# Side-chain choices in a minibinder against a Halobacillus phosphatase

The target was D,D-heptose 1,7-bisphosphate phosphatase from Halobacillus. Its binding site lay toward the C-terminal end of the sequence, where a helix led through a long loop into a strand.

Target sequence: MRAVFIDRDGTLGGSDQIEYPGEFTLYKGVEEHIRKLKDSGFLLFSFTNQPGISEGRCSKEQFRKELLGFGMDDVYLCPHKPSDQCECRKPATGMIEEACYDYHLKLNECIVIGDRLKDMEAGKRAGCKRILVRTGGGEEALRELERNQEVVFIHYVAIDINDAIQWLLRSL

Starting minibinder: NSDEERAEELLRRMEKAITDFPEQLAELLETGQEAAIELQIAQFISYMNYLIREYRKAVGRARGLGR

Predicted structure:
Amino acid sequence: MRAVFIDRDGTLGGSDQIEYPGEFTLYKGVEEHIRKLKDSGFLLFSFTNQPGISEGRCSKEQFRKELLGFGMDDVYLCPHKPSDQCECRKPATGMIEEACYDYHLKLNECIVIGDRLKDMEAGKRAGCKRILVRTGGGEEALRELERNQEVVFIHYVAIDINDAIQWLLRSL
Amino acid sequence: NSDEERAEELLRRMEKAITDFPEQLAELLETGQEAAIELQIAQFISYMNYLIREYRKAVGRARGLGR
């Protein structure tokens, strides 16, 4: 089975600030591109760090309902603070590994799409292909990649999530 | 002792990076995406500079040349 792991904040939508369910807006055209990608046979998973859950600002169920409503096939959330040293918070691979177990994925045929260095690092460590978007934190992530203490191979640098999806559909 | 081991590890990481880079670049050249190609080149250069700086520090400590 093949899947695309898609970050939420700065990748699917939002602004330069944390936006919880009810305040979060998809970028233009995202719902249609998600539908096209699902129709091509990919499973679509959210994999998002949401420490606001452990801080009581929002529930896991609210994020899950939102992301399923955007057309995700399943939702993987890390509710932990950075200080909790969990195994699921990106750049750790726990969310990707859980999805791999649940859906019997071939990780070298899976793709990570995100706007942050931690998304790319998680993808590399798990053995997924990696697409960096320039939306959200993407320009800063490009600068961070150039200064990183390891090389993180990026398969495609996309203007936004819609460009990333169009590239994936062309590469089939 | 540990500084010498660090210096040797850094040399092994340099060798691996030099071995990996042409293969990584070849894959990107097949797809032709200029932004990814430029990023890979920039990452390689920056990473090698980082390893060289760390290597010099480790060798200096191992020789006791902290003056």

Helix 1 of the binder rested against target Phe153, a connecting loop met target Tyr156 and Val157, and helix 2 lay along the target stretch from Leu142 to Val157. However plausible they appear, all structures and binding effects described here were computed, and none was measured.

## Candidate 1: p.Gln24Asn

Binder Gln24, in helix 1, lay against target Phe153. Shortening it to asparagine seemed to help predicted binding, and this candidate became the current lead. Asn24 touched the same ring, so the contacts did not explain the gain, although a shorter amide may have had less freedom to lose on binding.

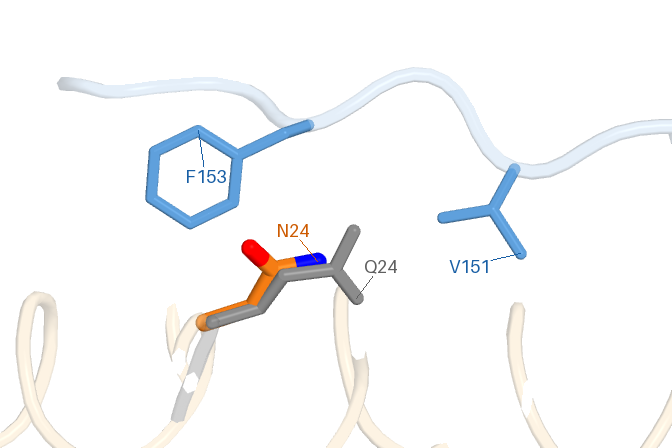
The p.Gln24Asn site, with the old side chain in gray, the new one in orange, and target Val151 and Phe153 in blue. Here and below, any dashes link polar atoms that lie close in one sampled model; some don't hold up in repeat predictions, and the text doesn't count them.

## Candidate 2: p.Gln33Ala

Gln33, in the binder's loop, packed against target Tyr156 and Val157 and hydrogen-bonded to the Val157 backbone. Versus the current lead, the alanine variant was predicted to bind far worse. It had no reliable pose, but a methyl group would presumably forfeit the hydrogen bond and much of the packing.

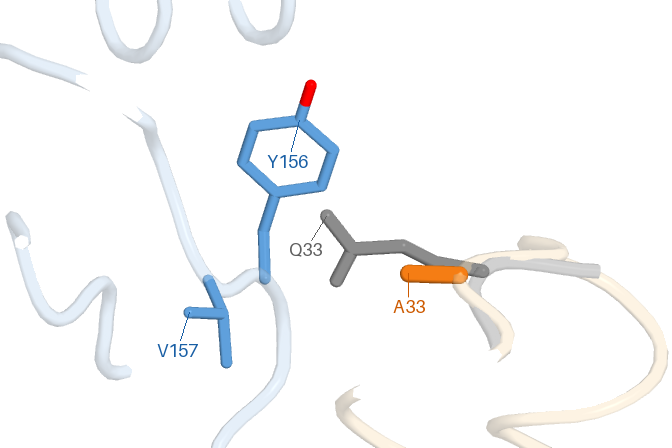
Mutation p.Gln33Ala, overlaid on the earlier pose beside target Tyr156 and Val157.

## Candidate 3: p.Glu27Ile

Binder Glu27, in helix 1, also leaned on target Phe153. With isoleucine in its place, the modelled complex strengthened, and the mutation joined p.Gln24Asn in the current lead. Ile27 kept the same partner, probably offering the aromatic ring a better surface than a charged carboxylate had.

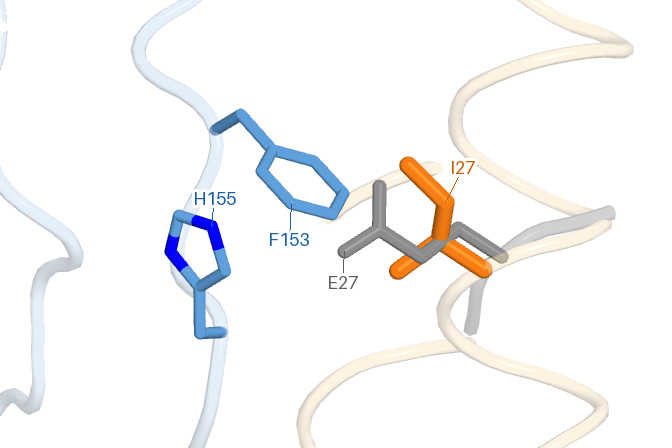
Mutation p.Glu27Ile beside target Phe153 and His155.

## Candidate 4: p.Gln33Met

Methionine replaced binder Gln33, which touched target Tyr156 and bonded to the Val157 backbone. The prediction placed this candidate far below the current lead, with no dependable binding geometry. Methionine has roughly the reach of glutamine but no amide, suggesting that length alone was insufficient.

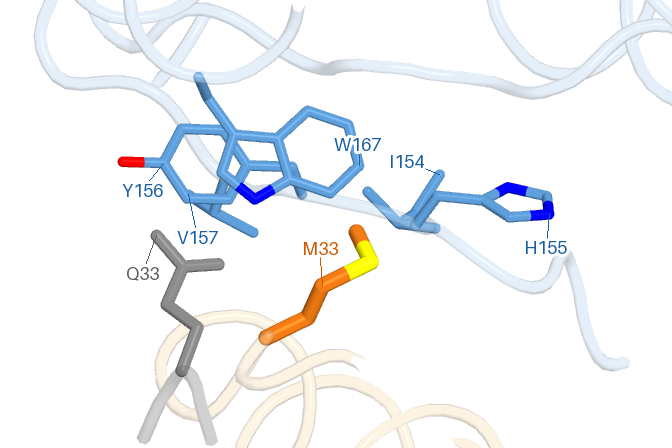
Mutation p.Gln33Met on the earlier pose, near target Tyr156, Val157 and Trp167.

## Candidate 5: p.Gln33Arg

The same binder glutamine, beside target Tyr156 and Val157, was changed to arginine. This appeared to hurt predicted binding severely, and the binder could not be placed with confidence. Arginine can donate hydrogen bonds, but its longer, charged side chain probably could not reproduce the geometry of the amide.

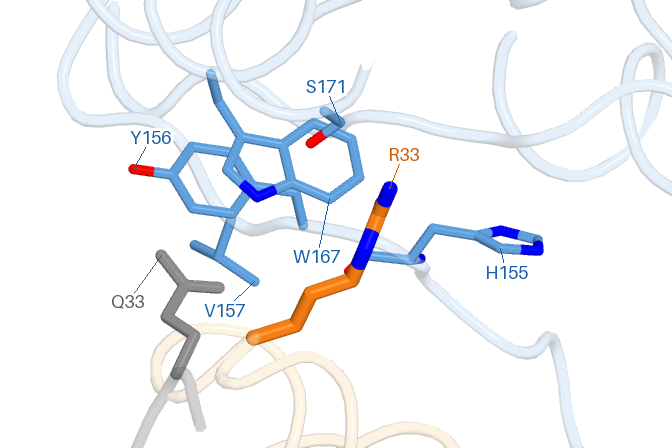
Mutation p.Gln33Arg on the earlier pose, near target Tyr156, Val157 and Ser171.

## Candidate 6: p.Gln43Phe

Binder Gln43, in helix 2, contacted target Leu145 and Val151 and hydrogen-bonded to the Val152 backbone. Compared with the current lead, the phenylalanine variant was expected to bind far worse. No trustworthy pose emerged. Despite the hydrophobic neighbours, the ring may have been too bulky, and it could not replace the hydrogen bond.

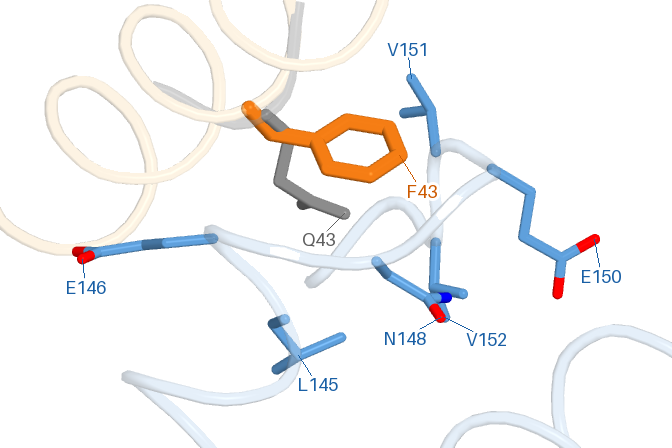
Mutation p.Gln43Phe on the earlier pose, among target Leu145, Val151 and Val152.

## Candidate 7: p.Asn24Asp

Binder Asn24 rested on target Phe153. Owing to its replacement by aspartate, the modelled complex weakened greatly and had no well-defined arrangement. The two side chains are nearly identical in shape, so the likely cause was the negative charge beside the ring or the loss of the amide.

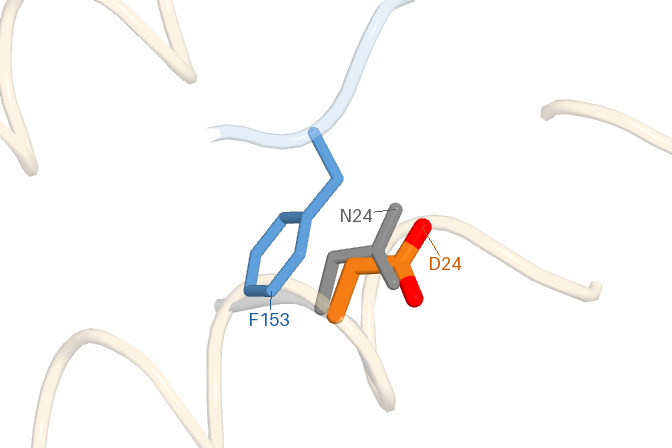
Mutation p.Asn24Asp, overlaid on the earlier pose beside target Phe153.

## Candidate 8: p.Asn24Met

Methionine was substituted for binder Asn24 at its contact with target Phe153. Computed against the target, the candidate ranked far below the current lead. Its pose was uncertain, leaving no contacts to interpret. Methionine often packs well on aromatic rings, but here it may have been too long and flexible.

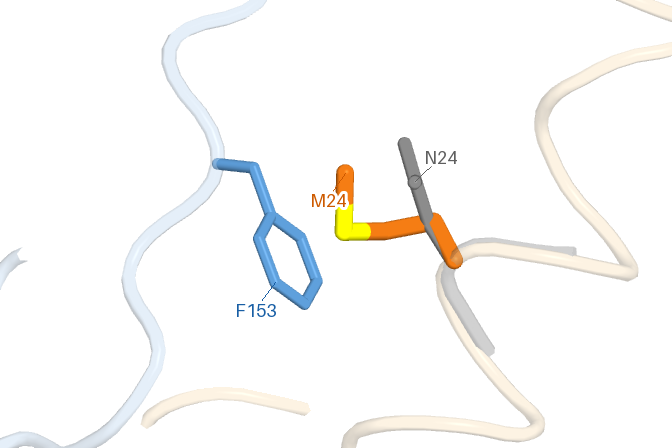
Mutation p.Asn24Met and target Phe153, drawn in the earlier pose.

## Candidate 9: p.Asn24Arg

Binder Asn24, against target Phe153, was exchanged for arginine. The mutation seemed to do great harm to predicted binding, and no convincing pose was obtained. Although arginine can stack on aromatic rings, the results together suggested that this position preferred a neutral amide, especially a short one.

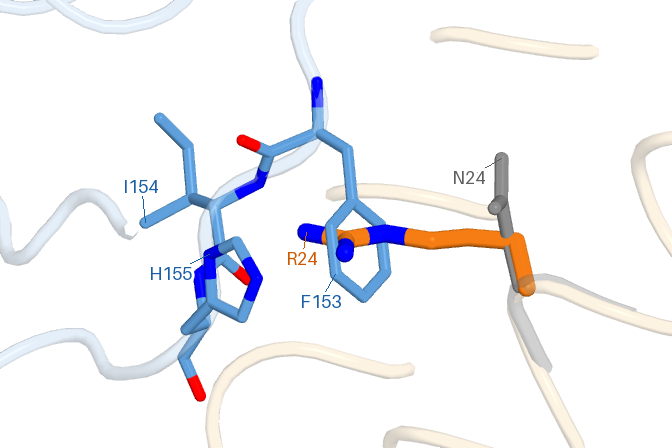
Mutation p.Asn24Arg on the earlier pose, near target Phe153, Ile154 and His155.

## Candidate 10: p.Leu39Val

Binder Leu39, in helix 2, sat against a hydrophobic patch formed by target Leu142, Leu145 and Ile154. Versus the current lead, the valine variant was predicted to bind worse. Val39 retained only Leu145, so it was apparently too short to span the patch.

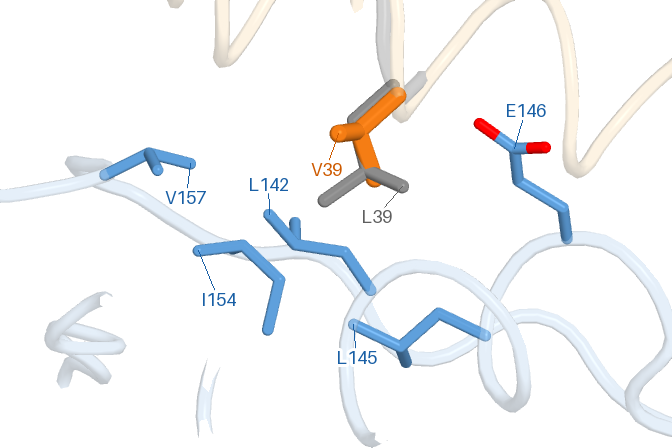
Mutation p.Leu39Val facing target Leu142, Leu145 and Ile154.

## Candidate 11: p.Leu28Met

In the current lead, Leu28 of helix 1 touched target Phe153 and His155. With methionine there, the modelled complex weakened sharply and lacked a reliable pose. Both residues are hydrophobic, so the branched shape of leucine may have mattered for the fit.

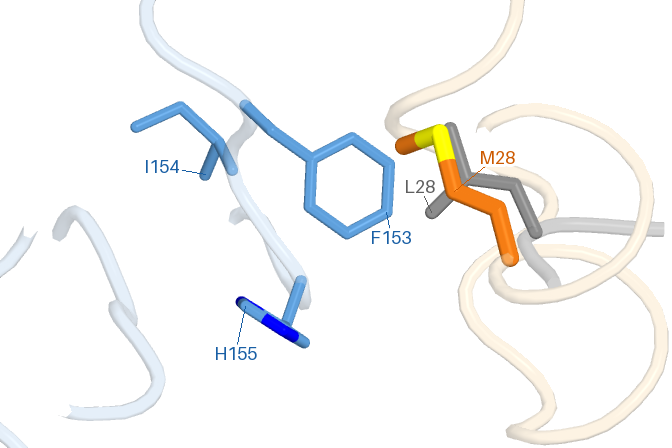
Mutation p.Leu28Met on the earlier pose, beside target Phe153, Ile154 and His155.

## Candidate 12: p.Tyr47Ala

Binder Tyr47, in helix 2, lay across target loop residues Gln149, Glu150 and Val151. The prediction placed the alanine variant above the current lead, and the mutation was carried forward.

Ala47 touched only Glu150, but its neighbours gained contacts. Binder Gln43 now packed against target Val152, while binder Ser46 packed against target Arg147 and hydrogen-bonded to its backbone. Removing the large ring probably let helix 2 settle more closely against the target.

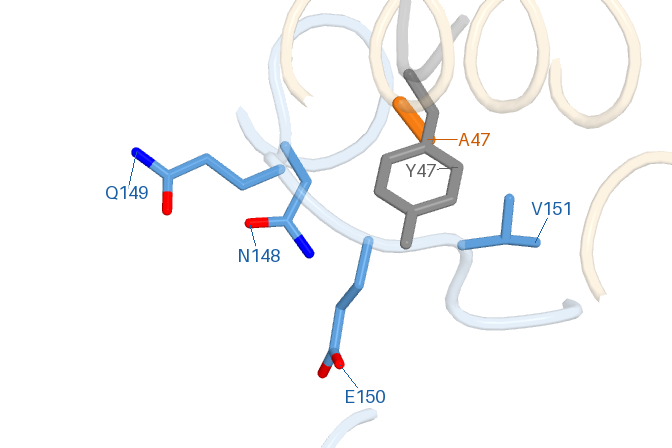
Mutation p.Tyr47Ala beside target Gln149, Glu150 and Val151.

## Candidate 13: p.Gln33Leu

Leucine took the place of binder Gln33, the loop residue touching target Tyr156 and Val157. It appeared to hurt predicted binding badly, leaving the binder's position unresolved. As with methionine, a hydrophobic surface was apparently no substitute for the hydrogen bond to the target backbone.

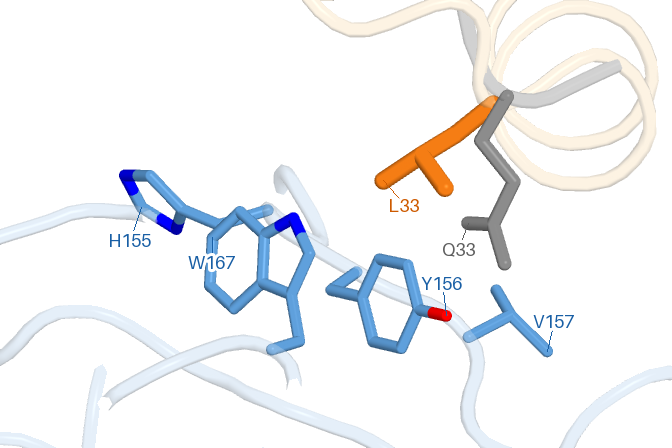
Mutation p.Gln33Leu on the earlier pose, near target Tyr156, Val157 and Trp167.

## Candidate 14: p.Lys57Glu

Binder Lys57, in helix 2, made no persistent contact with the target. The glutamate variant was predicted to bind about as well as the current lead and was not retained. Glu57 also stayed clear of the target, which probably explained why charge reversal was tolerated. A contact between binder Thr31 and target Trp167 disappeared without evident cost.

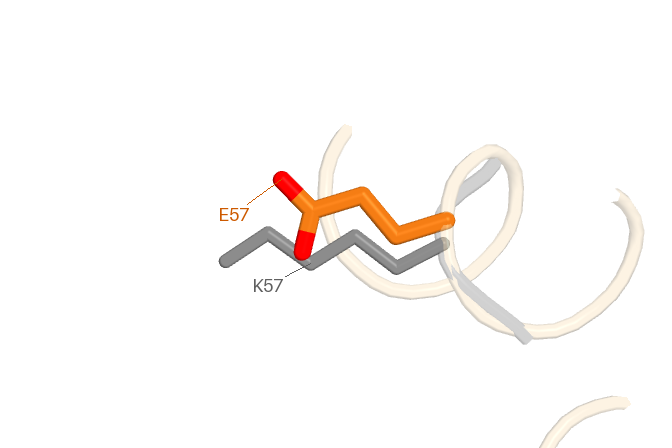
Mutation p.Lys57Glu, with no target residue near enough to be drawn.

## Candidate 15: p.Gln33Trp

Binder Gln33 lay against target Tyr156 and bonded to the Val157 backbone. On its mutation to tryptophan, the modelled complex became much weaker, with no credible pose. The indole has a hydrogen-bond donor, but its rigid bulk probably kept that donor from sitting where the amide had.

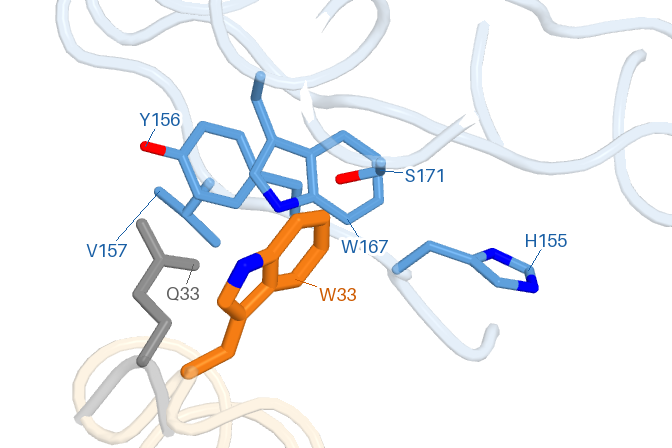
Mutation p.Gln33Trp on the earlier pose, near target Tyr156, Val157 and Trp167.

## Candidate 16: p.Ala36Val

Binder Ala36, early in helix 2, only grazed target Ile154 and Val157. The computed ranking put the valine variant far below the current lead.

Val36 packed against Val157, but binder Gln33 lost its packing there. Helix 1 contacts also shifted: binder Ile27 moved from target Phe153 to His155, and binder Leu28 lost His155. Meanwhile, binder Phe21 met Phe153 and binder Asn24 hydrogen-bonded to His155. The added bulk seemed to have wedged the binder into a less favorable position.

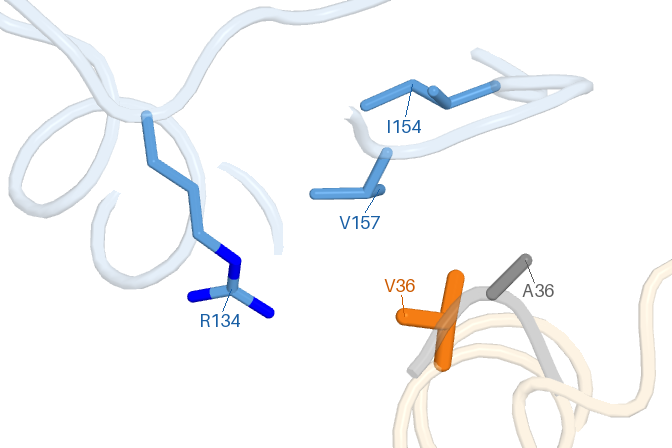
Mutation p.Ala36Val near target Arg134, Ile154 and Val157.

## Candidate 17: p.Gln43Lys

Binder Gln43 now contacted target Leu145, Val151 and Val152, and still bonded to the Val152 backbone. Lysine in its place seemed very damaging to predicted binding, and no clear pose resulted. A charged amine was probably a poor replacement for a neutral amide among these hydrophobic side chains.

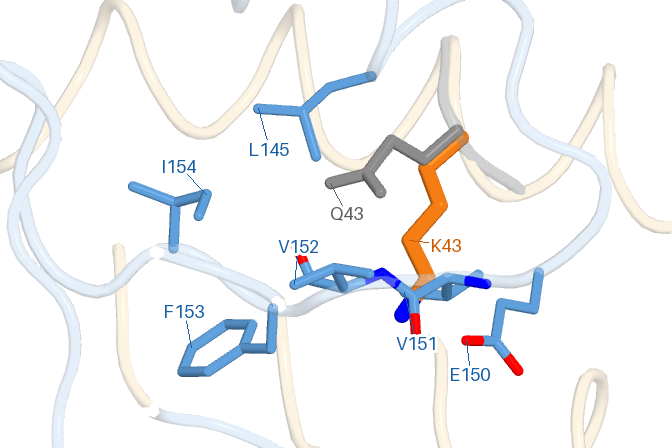
Mutation p.Gln43Lys on the earlier pose, among target Leu145, Val151 and Val152.

## The resulting design

The best design was candidate 12, carrying p.Gln24Asn + p.Glu27Ile + p.Tyr47Ala. It was predicted to bind far better than the starting minibinder, and its interface was modelled with confidence.

Final sequence: NSDEERAEELLRRMEKAITDFPENLAILLETGQEAAIELQIAQFISAMNYLIREYRKAVGRARGLGR

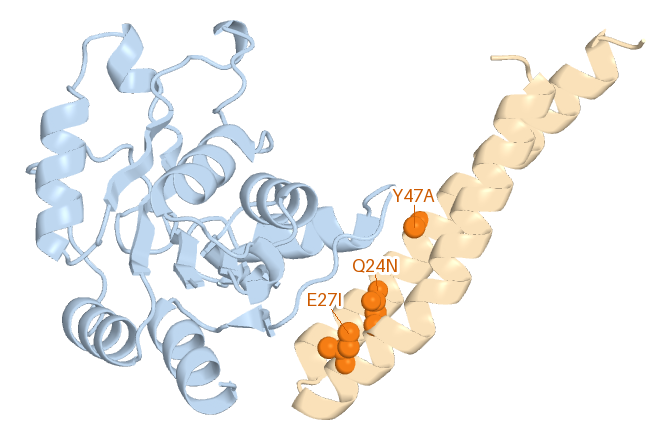
The whole final complex, with the target in pale blue, the binder in pale orange, and side chains differing from the start as orange spheres.

## What this target wants from a binder

The predictions favored glutamine at binder positions 33 and 43, where it combined packing with hydrogen bonds to the backbone of target Val157 and Val152, respectively. Every replacement tried at either position fared far worse. Binder Ser46 also bonded to the target backbone, at Glu146, Arg147 and Asn148, although it was never varied.

Around target Phe153, the predictions favored a short neutral amide at binder position 24, hydrophobic isoleucine over glutamate at 27, and leucine over methionine at 28. In helix 2, they favored leucine at 39, long enough to cover target Leu142, Leu145 and Ile154, and alanine at 36 and 47, where small side chains apparently allowed a close approach.

By these predictions, the changes to avoid were loss of the amide at binder position 24, 33 or 43, methionine at 28, a shorter side chain at 39, and extra bulk at 36 or 47. Reversing the charge at position 57, outside the interface, made little difference.